# Editing a minibinder against Very short patch repair endonuclease

The target is Very short patch repair endonuclease from Pseudomonadota.

Target sequence: MVDIVTPDVRSRMMAAIGGTNTRPEIALRKTLHARGVRFRLHRKDLPGSPDLVFPRYRAVAFVHGCFWHRHLGCRYATTPSTRPEFWQAKFDANVARDYRAIEDLGRMGWRVAIVWECAIRSRLPEIARDLVAWLAAESEPGHPDTIDLGQG

Starting binder: SEEEKEKLIELVNEYFYKILDKKYKKFEKIYEKYKDKGLSKEEFEILVNKALKKFMSKGQDVIELIE

Here is the predicted structure of the unmutated complex.
Amino acid sequence: MVDIVTPDVRSRMMAAIGGTNTRPEIALRKTLHARGVRFRLHRKDLPGSPDLVFPRYRAVAFVHGCFWHRHLGCRYATTPSTRPEFWQAKFDANVARDYRAIEDLGRMGWRVAIVWECAIRSRLPEIARDLVAWLAAESEPGHPDTIDLGQG
Amino acid sequence: SEEEKEKLIELVNEYFYKILDKKYKKFEKIYEKYKDKGLSKEEFEILVNKALKKFMSKGQDVIELIE
């Protein structure tokens, strides 16, 4: 995406955001680091701005908040009672954006992991083990290689 | 009781949703201020989703304590 927002405007918006990651995100990163997994954070030049990038494995991971990314069957994927049609449209747009990012990353040769925050909250050791195993597994060129780590 | 926990979780969710809606409206005012300076609607929504991700995750932290 061509960045048409000036760096000054972007910096002000990011400062207003506060910049800290969620508790599950931090826990996952600490667990991966303890297991010796090397990664980079936040590459803006990749579709969807993945939370984690694993260059050695040509893989990325999105740490999805269940509310925003609409984790099916999850108690955290509730819909606000105020302005429900507005929020449903916004959630639909988020989900569509997620699918486009995964598709674009696949076309660029990136492997994609989706890690749901509810799964991190309840099953971090298993999630980290499965992610590491998936990273180490050999993939076939030209096939989508996506894993969804969130079955509760 | 499990019934009381579910009622409390619903109240916590509604509290956070009301604040979420108010926060989103404030960000929409920021979008209106900067859209003519090159801020696209898609970029605005990505930034706002990141900004509000932490807020909603705190709501889920509270729900986790109830359970």
């Amino acid at each position: 995406m061509v960045d048409i927002v000036t760096p000054d405007v972007r910096s002000r918006m990011m400062a207003a955001i506060g910049g800290t990651n969620t508790r599950p995100e931090i826990a996952l990163r600490k667990t991966l680091h303890a297991r010796g997994v090397r990664f980079r954070l936040h590459r803006k030049d990749l579709p969807g701005s993945p939370d984690l990038v694993f260059p050695r494995y040509r893989a990325v991971a999105f740490v999805h908040g269940c509310f925003w990314h609409r984790h099916l069957g999850c108690r955290y994927a509730t819909t606000p009672s105020t302005r429900p049609e507005f929020w449903q449209a916004k959630f639909d747009a988020n989900v569509a954006r997620d699918y486009r990012a995964i598709e674009d990353l696949g076309r660029m040769g990136w492997r994609v992991a989706i890690v749901w925050e509810c799964a991190i909250r309840s099953r971090l050791p298993e999630i980290a083990r499965d992610l590491v195993a998936w990273l180490a597994a050999e993939s076939e060129p030209g096939h989508p290689d996506t894993i969804d780590l969130g079955q509760g | 009781s499990e019934e009381e926990k579910e009622k409390l979780i619903e109240l916590v969710n509604e509290y956070f949703y009301k604040i979420l809606d108010k926060k989103y409206k404030k960000f929409e005012k920021i979008y209106e201020k900067y859209k003519d300076k090159g801020l696209s609607k898609e970029e605005f929504e990505i930034l706002v989703n990141k900004a509000l991700k932490k807020f909603m995750s705190k709501g889920q932290d509270v729900i986790e304590l109830i359970e």

All structures and outcomes here are computed rather than measured, so any statement about binding is a prediction from a modelled interface.

## 1. Mutant K25Q

K25Q ranks about level with the starting design, which is our initial reference. Lys25, in the binder's first helix, holds a positive charge near the target's equally positive Arg83. Glutamine removes that charge and only grazes the arginine. Relief brings no benefit, which suggests the repulsion costs little, and Lys25 stays.

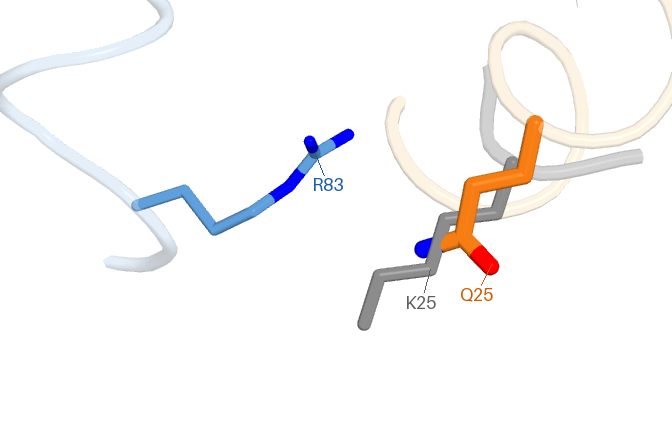
K25Q beside target Arg83, with the old side chain in gray, the new one in orange and target residues in blue. Throughout, dashed lines are the polar contacts of just the one model drawn; the text follows the consensus of the predictions, so the two can differ.

## 2. Mutant G38V

G38V is predicted to impair binding severely. Gly38 lies in the loop between the binder's helices and has no lasting contact with the target, yet the valine mutant cannot be placed with confidence. Contacts don't explain this. Glycine can adopt backbone angles that strain a branched residue, so the turn may depend on it.

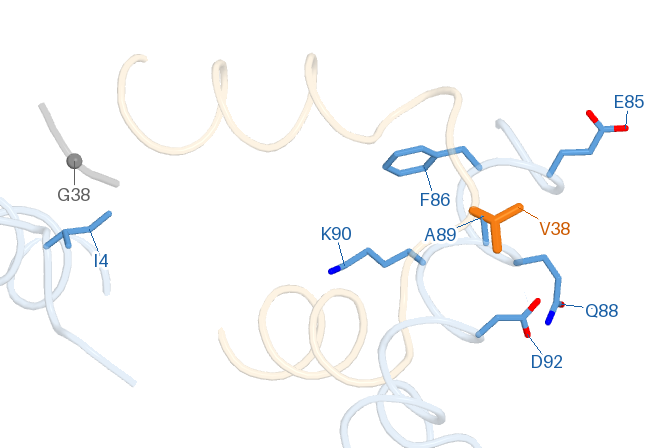
G38V placed on the reference's pose, with target residues including Glu85, Phe86 and Lys90.

## 3. Mutant F44K

With F44K, the modelled interface deteriorates sharply. Phe44, in the binder's second helix, only brushes target Met13, and the lysine mutant yields no reliable pose. So slight a contact hardly accounts for the loss. The ring may help hold the binder's helices together, a job poorly suited to a charged side chain.

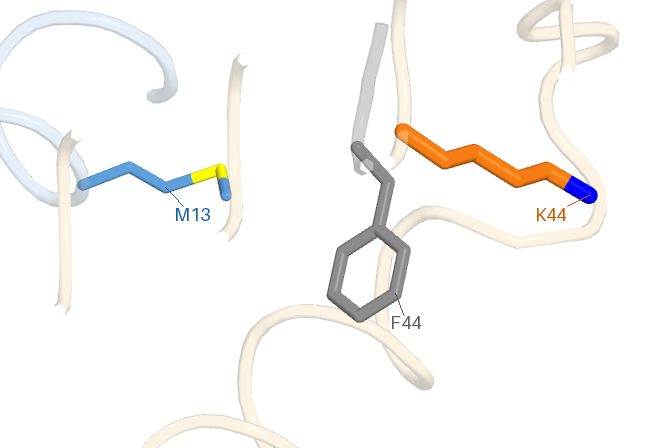
F44K placed on the reference's pose, next to target Met13.

## 4. Mutant K54S

K54S performs much like the reference in silico. Lys54, in the second helix, rests against target Thr20, while the shorter serine skims the stretch from Gly19 to Thr22. Elsewhere, target Lys90 trades a hydrogen bond with binder Asn49 for one with binder Tyr24. The Thr20 contact appears dispensable, but the edit gains nothing and is dropped.

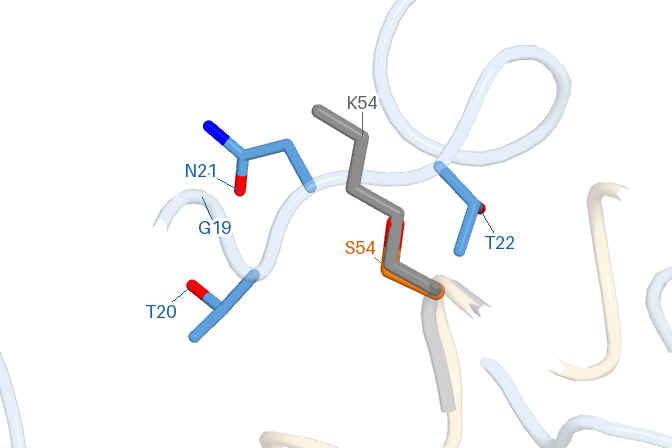
K54S alongside target Gly19, Thr20, Asn21 and Thr22.

## 5. Mutant S40A

S40A leaves the ranking essentially unchanged. Neither serine nor alanine at this binder loop position keeps in contact with the target, and the hydroxyl seems unnecessary. The starting design remains the reference.

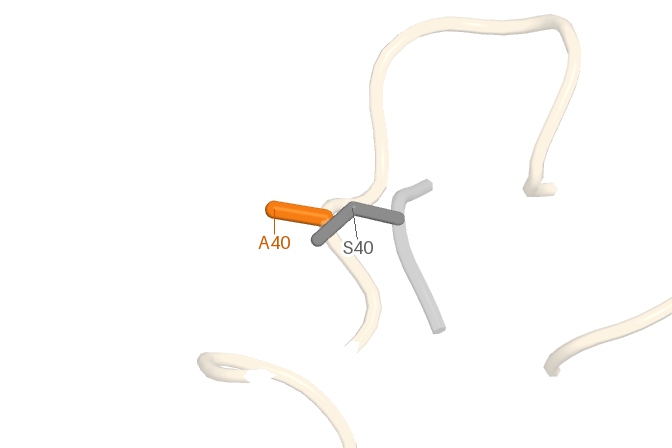
S40A, with no target residue near enough to be drawn.

## 6. Mutant N49M

N49M is predicted to improve binding. Asn49, in the second helix, lies against target Trp68 and hydrogen-bonds to target Lys90 and Asn94. Methionine gives up both bonds and packs against Trp68 and Asn94, while binder Ile30 loses its contact with target Met13.

A flexible, nonpolar chain fitted against the tryptophan is probably worth more here than the hydrogen bonds, for which water competes. This mutant becomes the reference.

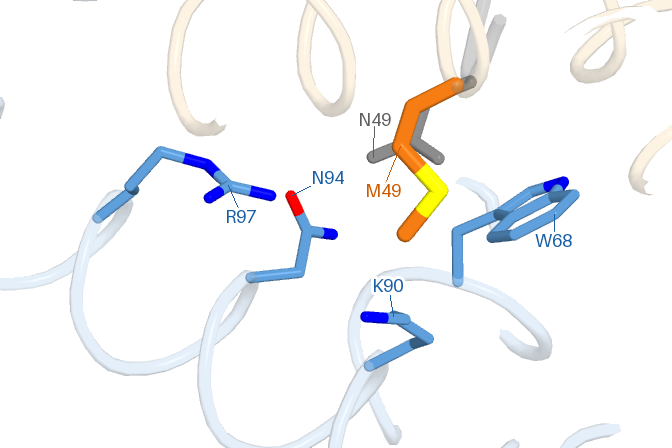
N49M among target Trp68, Lys90, Asn94 and Arg97.

## 7. Mutant G59R

G59R outperforms the reference in silico. Gly59, in the second helix, has no side chain to offer the target. Arginine reaches across to a target loop, where it lies against Tyr76 and forms hydrogen bonds with the Tyr76 backbone and with Thr78.

Its length and hydrogen-bond donors suit that loop, and replacing a glycine may also steady the helix. The reference now carries N49M and G59R.

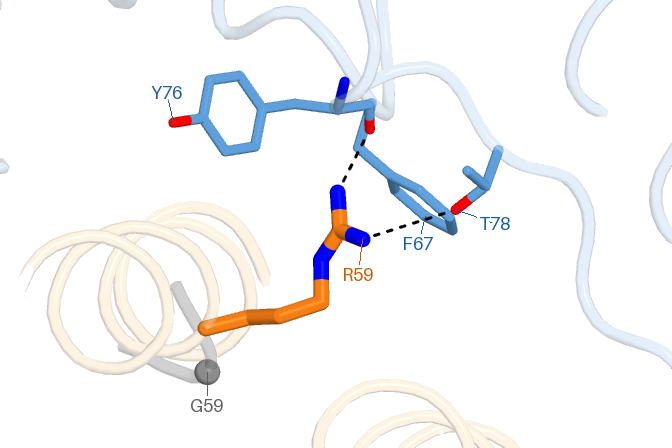
G59R with target Phe67, Tyr76 and Thr78.

## 8. Mutant E42I

By the score, E42I is on a par with the reference. Glu42, early in the second helix, packs against target Arg97 and forms a salt bridge with target Arg100. Isoleucine keeps neither contact. Binder Glu45 also loses its salt bridge to Arg97, while binder Lys54 settles against target Thr20. These charge pairs apparently contribute little on balance, and the edit is not kept.

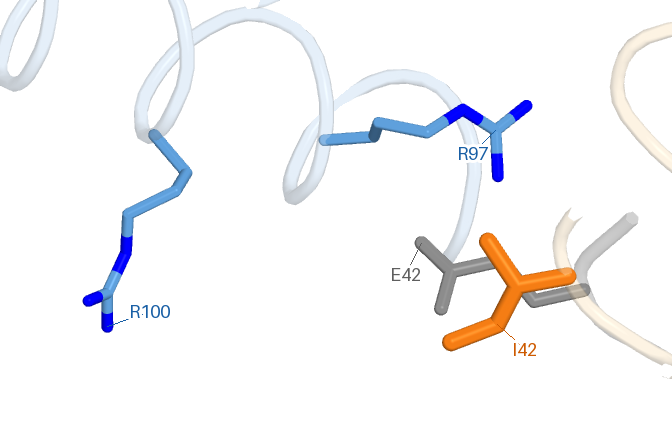
E42I near target Arg97 and Arg100.

## 9. Mutant F27R

F27R makes no appreciable difference to predicted binding. Phe27, in the first helix, just reaches target Met13, and arginine has similarly faint contact with target Ala16. Binder Tyr24 also stops packing against target Lys90. Tolerance of such different side chains suggests position 27 is peripheral, and phenylalanine is retained.

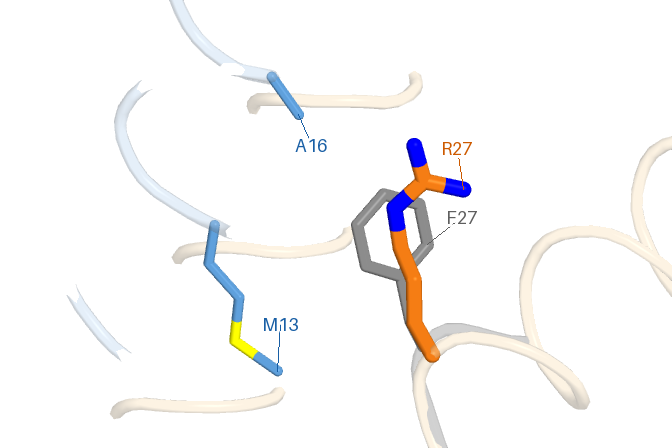
F27R beside target Met13 and Ala16.

## 10. Mutant K54N

K54N ranks alongside the reference. In the current model, binder Lys54 only skims target Gly19 through Thr22, and asparagine does the same. Lysine, serine and asparagine all seem acceptable against this loop, so the reference stands.

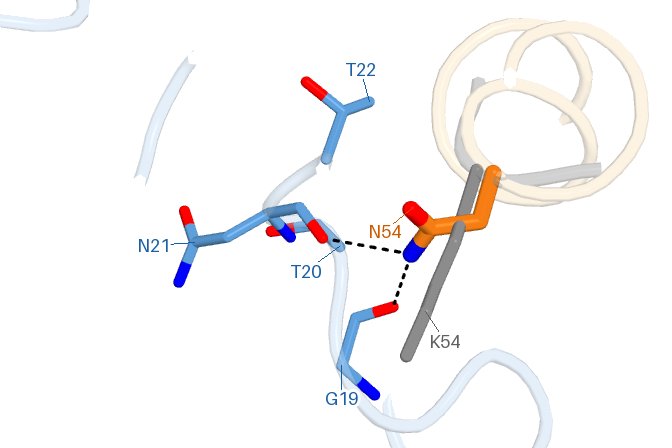
K54N next to target Gly19, Thr20, Asn21 and Thr22.

## 11. Mutant Y34M

The modelled interface holds steady with Y34M. Tyr34, in the first helix, packs against target Val9 and Arg12 and hydrogen-bonds to the latter. Methionine lies against target Val5 instead, and binder Lys25 gains packing with target Arg83. The new contacts may offset the old, or this edge may simply matter little. Tyr34 stays.

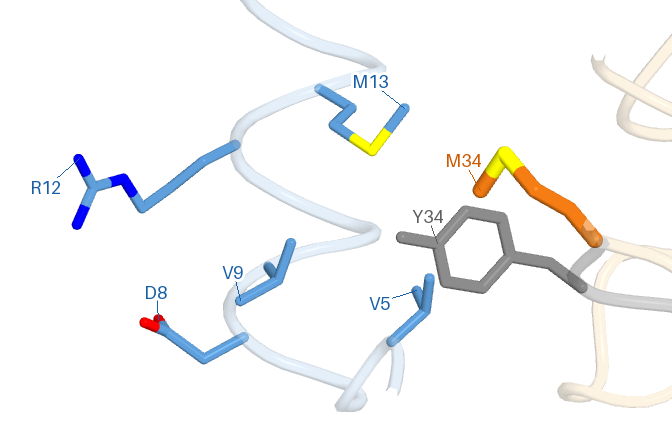
Y34M with target residues including Val5, Val9 and Arg12.

## 12. Mutant L20F, Y24F

Together, L20F and Y24F rank far lower than the reference. Both sites are in the first helix, facing an aromatic patch on the target. Binder Leu20 packs against Phe67, Trp68 and Trp87, and binder Tyr24 against Phe86, Trp87 and Lys90.

The mutant has no dependable pose. One edit adds bulk and the other removes a hydroxyl, and this pair alone cannot show which is responsible. Neither is kept.

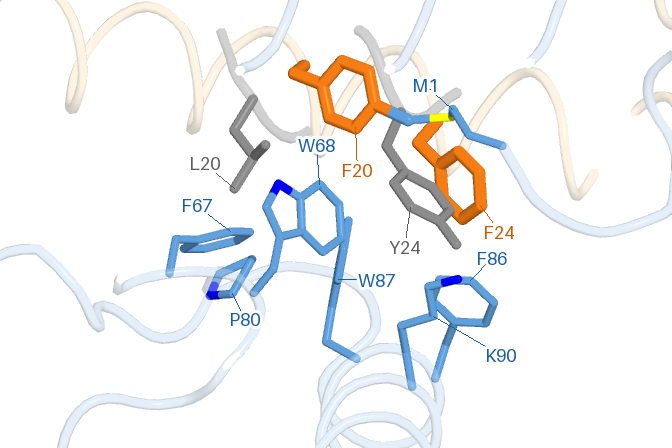
L20F and Y24F with target residues including Phe67, Trp68, Phe86 and Trp87.

## 13. Mutant L20F

L20F on its own underperforms by a wide margin in silico. Phenylalanine still meets target Trp68 and Trp87 but loses leucine's contact with Phe67. Binder Leu52 and Met56 come away from Trp68, and binder Met49 from target Asn94. New contacts from binder Lys54 to target Thr20 and binder Ser57 to target Glu117 do not compensate.

The larger, rigid ring probably disturbs a tightly fitted cluster. This edit could account for the double mutant's loss, although Y24F is never tested alone. Leu20 stays.

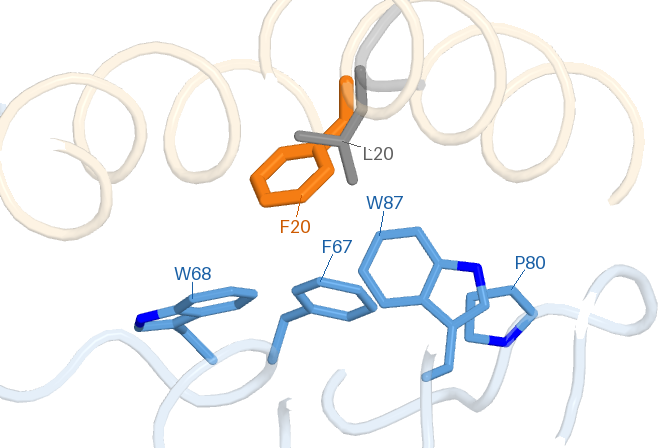
L20F among target Phe67, Trp68, Pro80 and Trp87.

## 14. Mutant K33Y

K33Y is neither superior nor inferior by the score. Neither side chain at this first-helix position engages the target consistently. Binder Glu42 shifts from packing against target Arg97 to forming a salt bridge with it, with no evident net effect. The reference is unchanged.

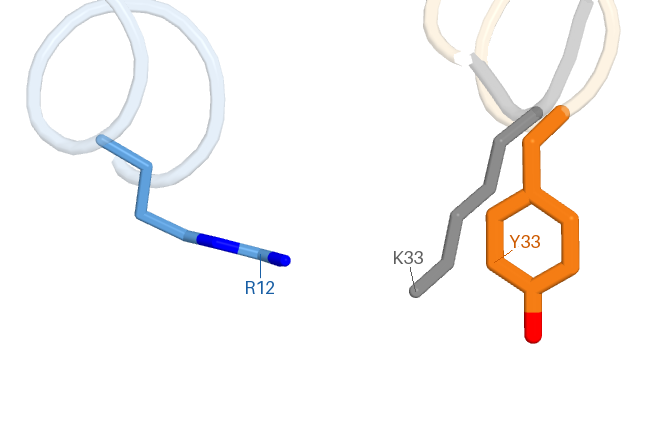
K33Y near target Arg12.

## 15. Mutant L39V

Predicted binding is about the same with L39V. Leu39, in the binder's loop, lightly touches target Val9 and Met13, and the shorter valine loses these contacts. They appear to count for little, and the edit is set aside.

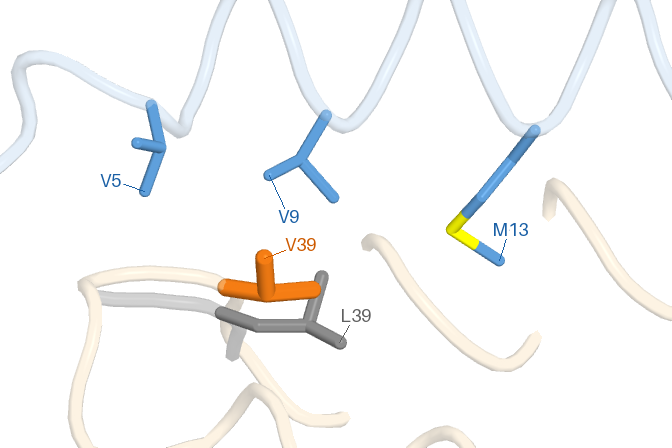
L39V with target Val5, Val9 and Met13.

## 16. Mutant M49I

M49I is far inferior by the score. In the reference, binder Met49 packs against target Trp68, His69 and Asn94, whereas the isoleucine mutant has no trustworthy pose.

Being nonpolar is evidently not enough. Isoleucine branches right next to the backbone, unlike asparagine and methionine, so it may crowd a site that accepts both of those. Met49 is retained.

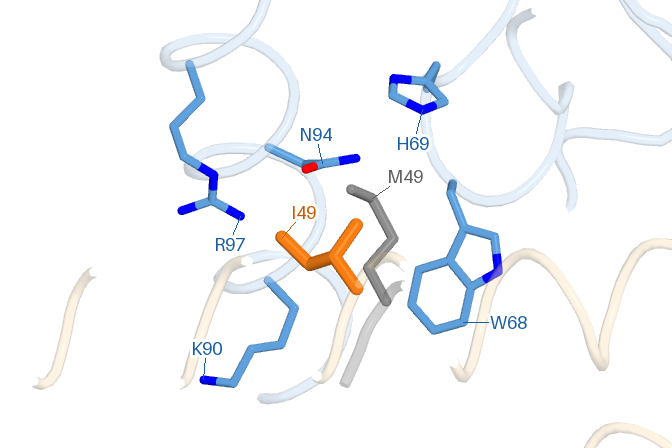
M49I placed on the reference's pose, with target residues including Trp68, His69 and Asn94.

## 17. Mutant Y24W, Q60E

With Y24W and Q60E combined, the modelled interface improves. In the first helix, Trp24 keeps tyrosine's contacts with target Phe86, Trp87 and Lys90, and its larger ring also reaches Trp68. In the second, Gln60 packs against target Tyr76 and Arg121. Glu60 keeps the Tyr76 contact and forms a salt bridge with Arg121, though it sits near the like-charged target Glu117.

Elsewhere, binder Tyr17 gains packing with target Thr78 and binder Met49 with target Lys90. Binder Glu42 gains a salt bridge to target Arg97, and binder Lys41 no longer lies near the like-charged Lys90. Broader aromatic packing and the added charge pair are both plausible causes, but neither edit is isolated. Both are carried forward.

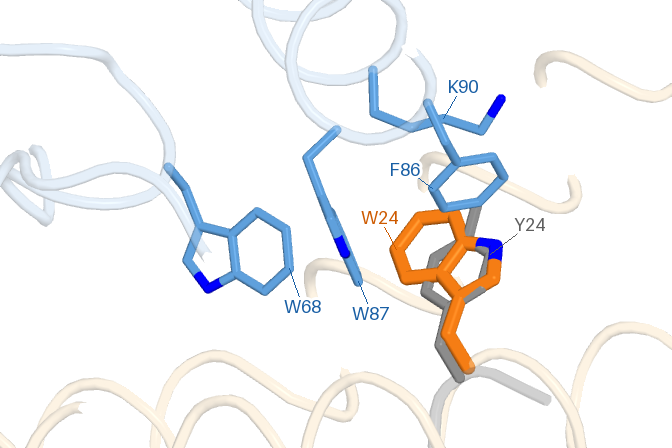
Y24W against target Trp68, Phe86, Trp87 and Lys90.

## The resulting design

The best design overall carries Y24W, N49M, G59R and Q60E. It ranks far higher than the start, and its interface is predicted with confidence.

Final binder: SEEEKEKLIELVNEYFYKILDKKWKKFEKIYEKYKDKGLSKEEFEILVMKALKKFMSKREDVIELIE

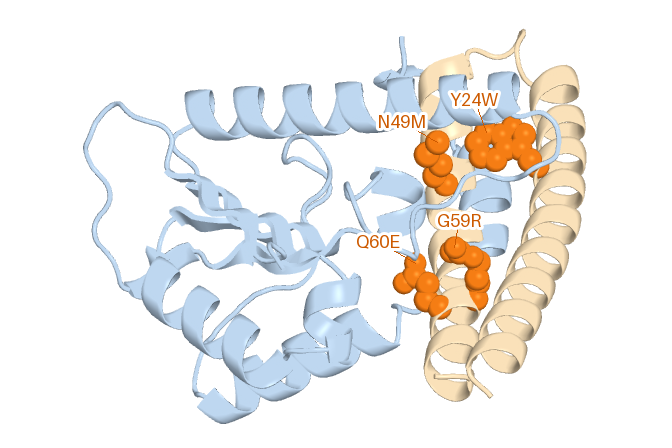
The whole final complex, with the target in pale blue, the binder in pale orange and side chains that differ from the start as orange spheres.

## What this target wants from a binder

The predictions favor close-fitting nonpolar side chains against the target's aromatic patch of Phe67, Trp68, Phe86 and Trp87. Binder Tyr17, Leu20, Trp24, Met49 and Met56 cover it. Shape appears decisive, with leucine preferred at position 20 and methionine at 49. Tryptophan at 24 is supported only together with Glu60.

Beside that patch, the models favor arginine at binder position 59, donating hydrogen bonds to the target's Tyr76 backbone and Thr78. Acidic residues complement the target's arginines: binder Asp21 pairs with Arg83, Glu60 with Arg121, Asp61 and Glu64 with both Arg23 and Arg121, and Glu67 with Arg75. Binder Lys53 pairs with target Glu25 and Asp51. None of these salt bridges is tested singly, and the one from binder Glu42 appears expendable.

The predictions argue against phenylalanine at binder position 20 and isoleucine at 49. They also favor keeping Gly38 and Phe44, probably for the sake of the binder's own fold. Binder positions 25, 27, 33, 34, 39, 40, 42 and 54 tolerate the edits tried, with no predicted gain in binding.